Researcher: The target is the minor tail subunit, possibly just one domain of it: MANLLYPKWKEALLQASANSSLTGTVKVALVDTGTYTYSASHEFLSSLSGVVGTAQTIGTKTYTNGVFDGADVTYTAVTGATVEALVFYIDTGTAGTSRLVAYIDTGVTNLPITPNGGDINLSFNVAGIFAL

The starting antibody Fv, numbered sequentially along each chain, is: VH: QVQLVQSGAEVKKPGASVKVSCKASGYTFTTGQMSWVRQAPGQGLEWMGWISLNSGITSYNQKLQGRVTMTTDTSTSTAYMELRSLRSDDTAVYYCARQEDEYNEGFAYWGQGTLVTVSS VL: DIVMTQSPDSLAVSLGERATINCKSSQSLLFPYNKKDALTWYQQKPGQPPKLLIYWASTRESGVPDRFSGSGSGTDFTLTISSLQAEDVAVYYCQSLLHEDHTFGQGTKLEIK

Modeller: All structures here are computed, and every binding effect is a prediction rather than a measurement.

Researcher: Does heavy-chain E105P + light-chain P32A + L98Y improve complementarity with the target?

Modeller: Yes, predicted binding improves, making this the running best. Light-chain Pro32 lay against target Ser49; in a shifted pose, Ala32 touches Ser47 and forms a backbone hydrogen bond with Ser46, perhaps because alanine frees the backbone. Light-chain Tyr98 gives up leucine's contacts with target Ser46 and Gly96, and heavy-chain position 105 has no steady contact either way. No single mutation can take the credit.

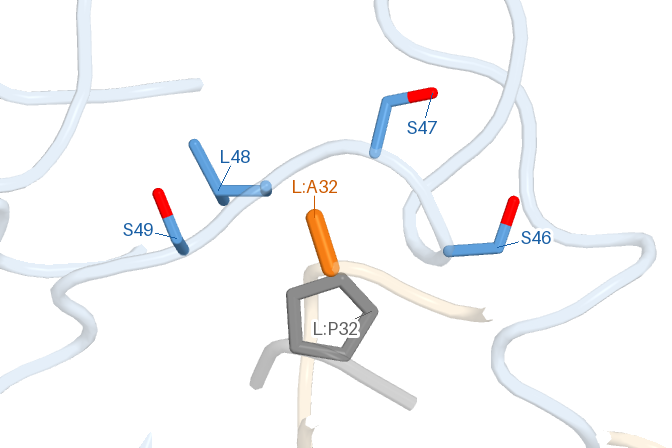
Light-chain P32A beside target Ser46, Ser47 and Ser49, with the old side chain gray, the new one orange and target residues blue. Each close-up shows one of several predicted models, with close polar atoms joined by dashes; the text follows the consensus of the predictions, so the two can differ.

Researcher: If the running best acquires heavy-chain N54Y + S55K + I57W, which way would binding move?

Modeller: Most likely far downward, with no reliable pose predicted. In CDR-H2, Asn54 hydrogen-bonded to the backbone of target Asp91, Ser55 grazed that residue, and Ile57 rested on target Ala18, Asn19 and Thr92. Three larger side chains may crowd this patch.

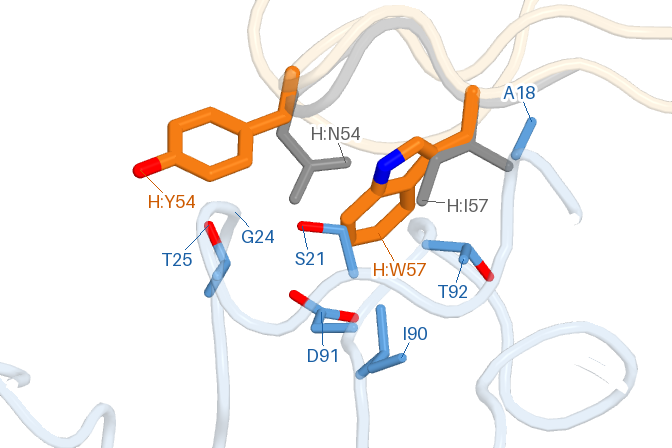
Heavy-chain I57W + N54Y, overlaid on the earlier pose, near target Ala18, Asp91 and Thr92.

Researcher: What is the expected outcome of heavy-chain G32F + S52R + S55D?

Modeller: Probably much weaker binding, with no dependable pose. Heavy-chain Gly32 skimmed target Thr92 and Gly93, while Ser52 hydrogen-bonded to the Thr92 backbone. Phenylalanine and arginine may not fit there, and the new Asp55 could repel target Asp91.

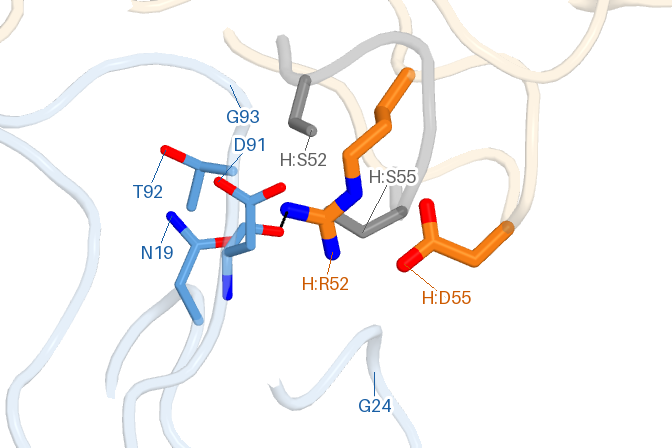
Heavy-chain S52R + S55D near target Asp91, Thr92 and Gly93.

Researcher: What happens to affinity with heavy-chain G32H + S52N + E102G?

Modeller: Predicted affinity falls sharply, and the pose becomes uncertain. Removing heavy-chain Glu102 should relieve a like-charge pairing with target Asp91, but positions 32 and 52 grow again, suggesting little room around target Thr92. Glycine could also loosen CDR-H3.

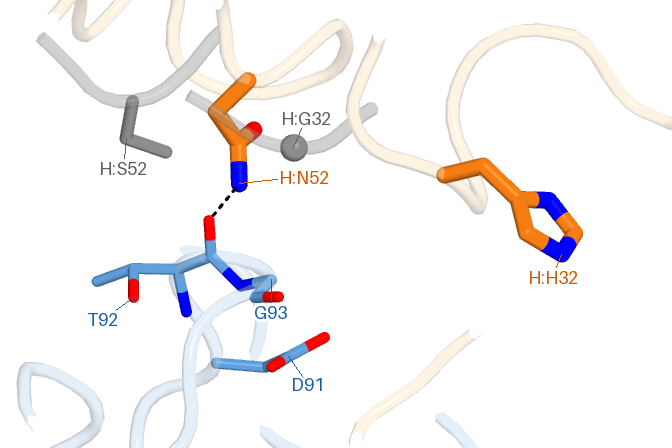
Heavy-chain S52N + G32H near target Asp91, Thr92 and Gly93.

Researcher: Does heavy-chain Q99M + light-chain H99G + H102F give a better fit?

Modeller: Yes, modelled binding improves, and this becomes the running best. Heavy-chain Met99 packs against target Thr94, and light-chain Phe102 against Thr97, where their predecessors made only glancing contact. Nonpolar side chains plausibly suit those threonines' methyl groups. Light-chain Gly99 trades histidine's contacts with target Phe44, Ser46 and Gly96 for a backbone hydrogen bond to Gly96. Light-chain Glu100 gains a salt bridge to target Arg99, though heavy-chain Ser52 loses its hydrogen bond.

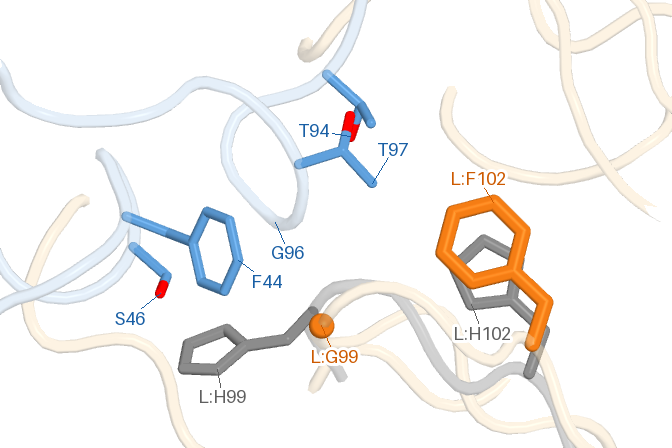
Light-chain H99G + H102F near target Phe44, Ser46, Gly96 and Thr97.

Researcher: Suppose we add heavy-chain N54K + light-chain A32P + F102H. Where would binding go?

Modeller: Steeply downward, most likely; no convincing pose emerges. Heavy-chain Asn54 now hydrogen-bonds to target Thr25, which a long lysine may not manage. The light-chain reversions put at risk Ala32's backbone bond to target Ser46 and Phe102's packing on Thr97.

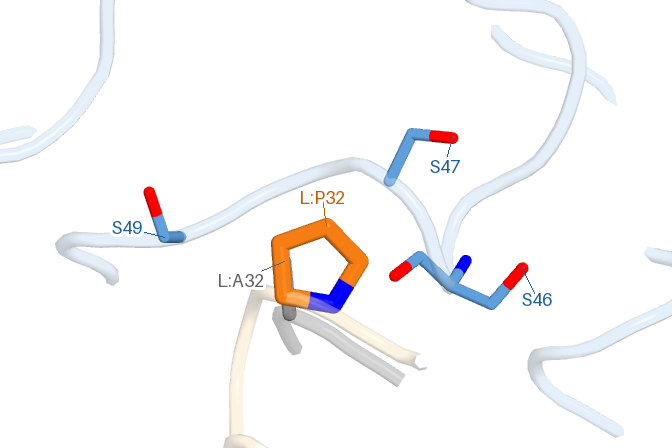
Light-chain A32P near target Ser46, Ser47 and Ser49.

Researcher: What should we expect from heavy-chain Q33I + light-chain F31Y + A32P?

Modeller: Probably greatly diminished binding, without a settled pose. Heavy-chain Gln33 hydrogen-bonded to target Thr97 and the Thr92 backbone, which isoleucine's side chain cannot do. In the light chain, tyrosine adds a hydroxyl where Phe31 met target Ser46, Ala95 and Gly96, and proline again constrains position 32.

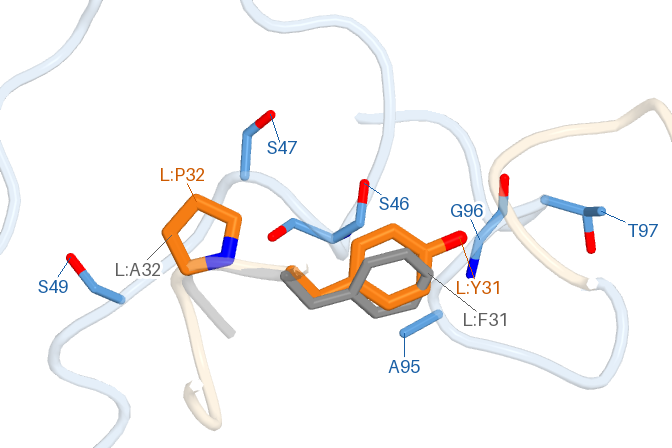
Light-chain F31Y + A32P, overlaid on the earlier pose, near target Ser46, Ala95 and Gly96.

Researcher: How does affinity respond to heavy-chain I57M + light-chain Y33H + G99S?

Modeller: Computed affinity drops steeply, leaving no trustworthy pose. Light-chain Tyr33 covered target Leu45, Ser46, Val51 and Ala95, a largely nonpolar patch that the smaller, polar histidine may fill poorly. Serine could disturb light-chain Gly99's backbone bond to target Gly96, and methionine is floppier than heavy-chain Ile57, which lay against Ala18, Asn19 and Thr92.

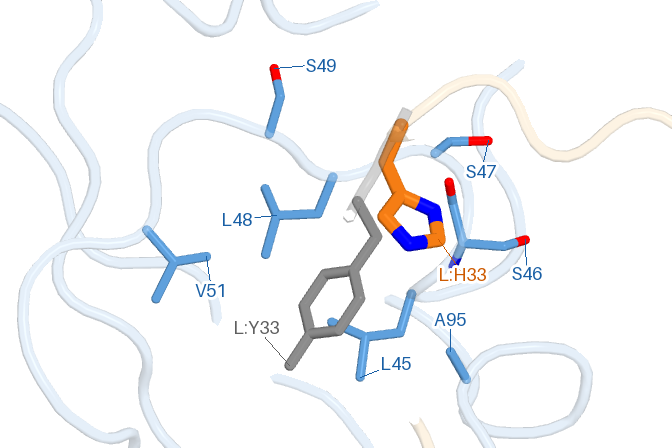
Light-chain Y33H near target Leu45, Ser46, Val51 and Ala95.

Researcher: Does light-chain F31T + A32L + F102Q improve complementarity?

Modeller: No, predicted binding worsens greatly, and the placement is unreliable. The light chain loses the aromatic rings that met target Ser46, Ala95, Gly96 and Thr97. Leucine keeps the backbone NH that proline lacks, so position 32 may also need to be small beside target Ser47, although these grouped mutations cannot establish that.

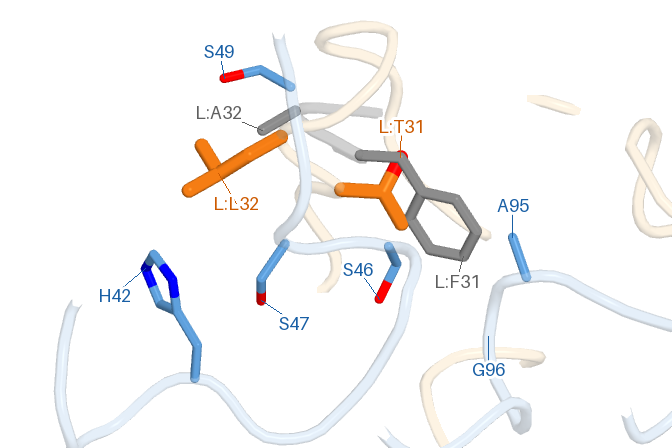
Light-chain A32L + F31T near target Ser46, Ser47, Ala95 and Gly96.

Researcher: If the running best takes on heavy-chain Y103D + light-chain L30Y + E61A, which direction does binding move?

Modeller: Upward, most likely, so these carry forward. None of these positions steadily touches the target before or after. Elsewhere, light-chain Tyr33 gains a backbone hydrogen bond to target Leu48, while light-chain Glu100 comes near the like-charged target Glu43. An indirect effect on loop shape is possible, but the contacts leave the gain largely unexplained.

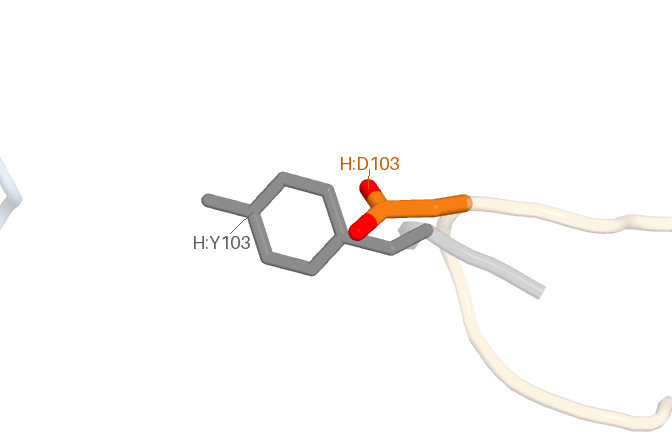
Heavy-chain Y103D, with no target residue close enough to draw.

Researcher: What is the likely result of heavy-chain E102L + light-chain F31Y + F102D?

Modeller: Probably much poorer binding, in a shifted pose. Heavy-chain Leu102 removes the like charge near target Asp91 and packs against Gly93, Thr94 and Ala95. However, light-chain Tyr31 loses target Gly96, and light-chain Asp102 loses Thr97. Heavy-chain Gln33 and Trp50 also leave Thr97, and Ile57 leaves Thr92. Those losses seem to outweigh the new packing.

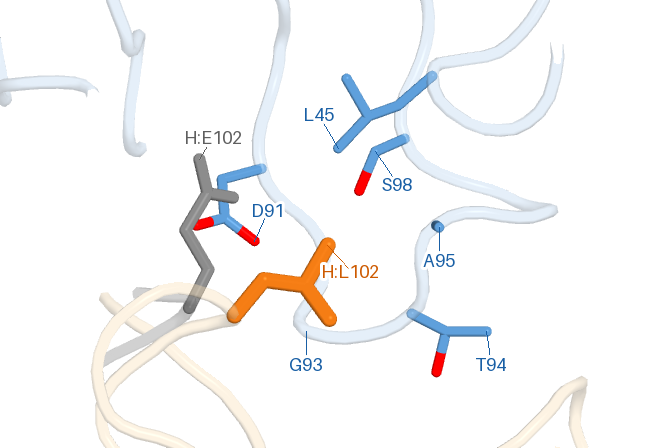
Heavy-chain E102L, with the earlier binder overlaid on the new pose, near target Asp91, Gly93, Thr94 and Ala95.

Researcher: What does introducing heavy-chain E100K + D101N + N104Y do to affinity?

Modeller: Predicted affinity rises, giving a new running best. These CDR-H3 positions make no steady target contact in either form, though light-chain Glu100 is no longer close to target Glu43. A less negative loop might suit a surface bearing Glu43 and Asp91, but the earlier gain included heavy-chain Asp103, so charge is only a tentative explanation.

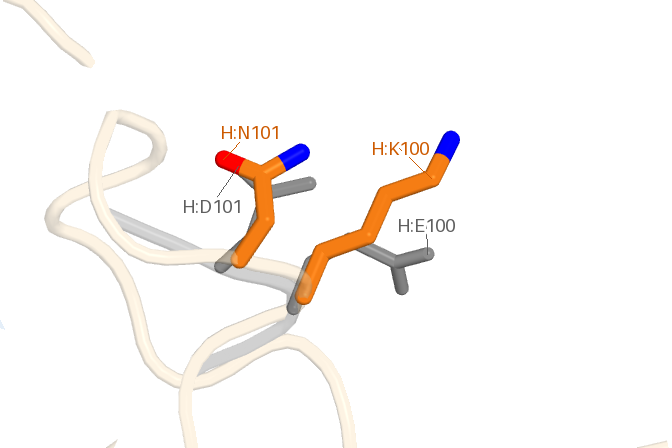
Heavy-chain E100K + D101N, with no target residue within drawing range.

Researcher: Does heavy-chain N54K + light-chain F31L + A32P make a better match?

Modeller: No, binding is predicted to be far worse, with no credible pose. Heavy-chain Asn54's bond to target Thr25 is again at stake, and leucine lacks the flat face that light-chain Phe31 presented to Ser46 and Gly96. Every mutant restoring light-chain Pro32 fares badly, though it never comes alone.

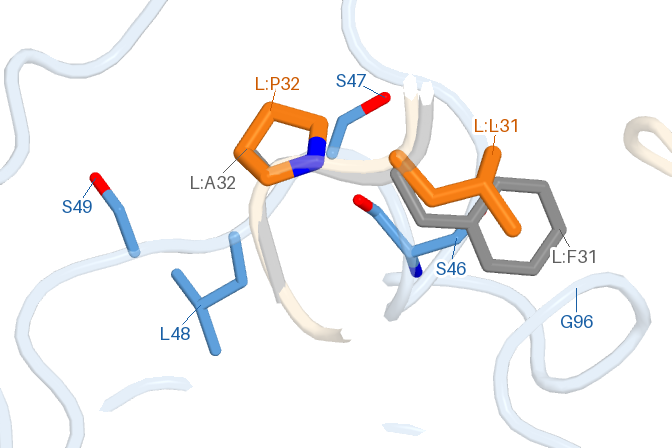
Light-chain A32P + F31L near target Ser46, Ser47 and Gly96.

Researcher: Were the running best to acquire heavy-chain S55H + light-chain L97S + E100H, where would binding head?

Modeller: Far downward, most likely, with the pose unresolved. Light-chain Glu100 paired with target Arg99, hydrogen-bonded to Asn19 and touched Phe44 and Thr97; histidine cannot supply its negative charge. Serine offers less surface than light-chain Leu97 did against target Gly96, and heavy-chain His55 may crowd Gly24, Thr25 and Asp91.

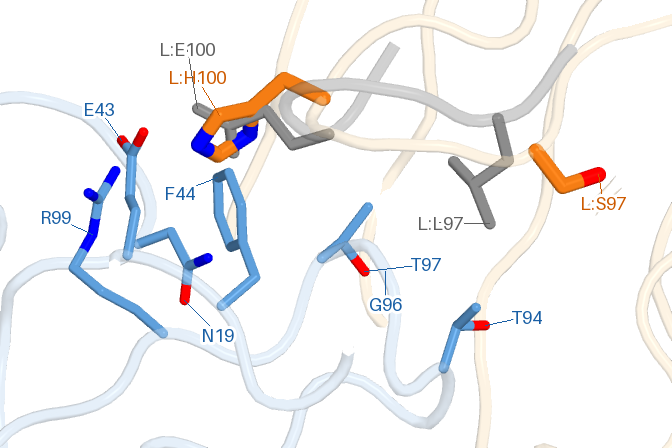
Light-chain E100H + L97S near target Asn19, Phe44, Gly96 and Arg99.

Researcher: Which design is best overall?

Modeller: The one combining heavy-chain Q99M + E100K + D101N + Y103D + N104Y + E105P with light-chain L30Y + P32A + E61A + L98Y + H99G + H102F. It has a confidently modelled interface and far better predicted binding than the start: VH: QVQLVQSGAEVKKPGASVKVSCKASGYTFTTGQMSWVRQAPGQGLEWMGWISLNSGITSYNQKLQGRVTMTTDTSTSTAYMELRSLRSDDTAVYYCARMKNEDYPGFAYWGQGTLVTVSS VL: DIVMTQSPDSLAVSLGERATINCKSSQSLYFAYNKKDALTWYQQKPGQPPKLLIYWASTRASGVPDRFSGSGSGTDFTLTISSLQAEDVAVYYCQSLYGEDFTFGQGTKLEIK

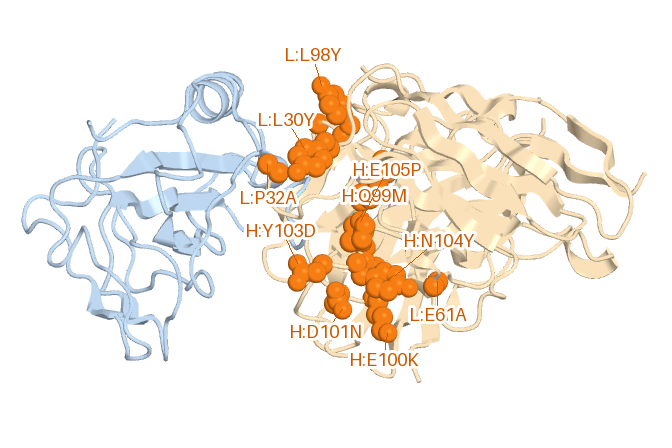
The final complex, with the target pale blue, the binder pale orange and side chains differing from the start as orange spheres.

Researcher: So what does this target want from a binder?

Modeller: The predictions favor a close fit along two target stretches. Along Thr92 to Thr97, they favor hydrogen bonding from heavy-chain Gln33, nonpolar packing from heavy-chain Trp50, Ile57 and Met99 and light-chain Leu97, and small residues at heavy-chain 32 and 52. Along Phe44 to Val51, they favor aromatic light-chain Phe31 and Tyr33 flanking a small Ala32, with backbone bonds to target Ser46 and Leu48. Light-chain Glu100 supplies an acid for target Arg99, and heavy-chain Asn54 a short polar partner for Thr25.

They disfavor added bulk in CDR-H2, proline or leucine at light-chain 32, and polar replacements for light-chain Phe102. Because mutations always come in groups, each single-position preference remains an inference.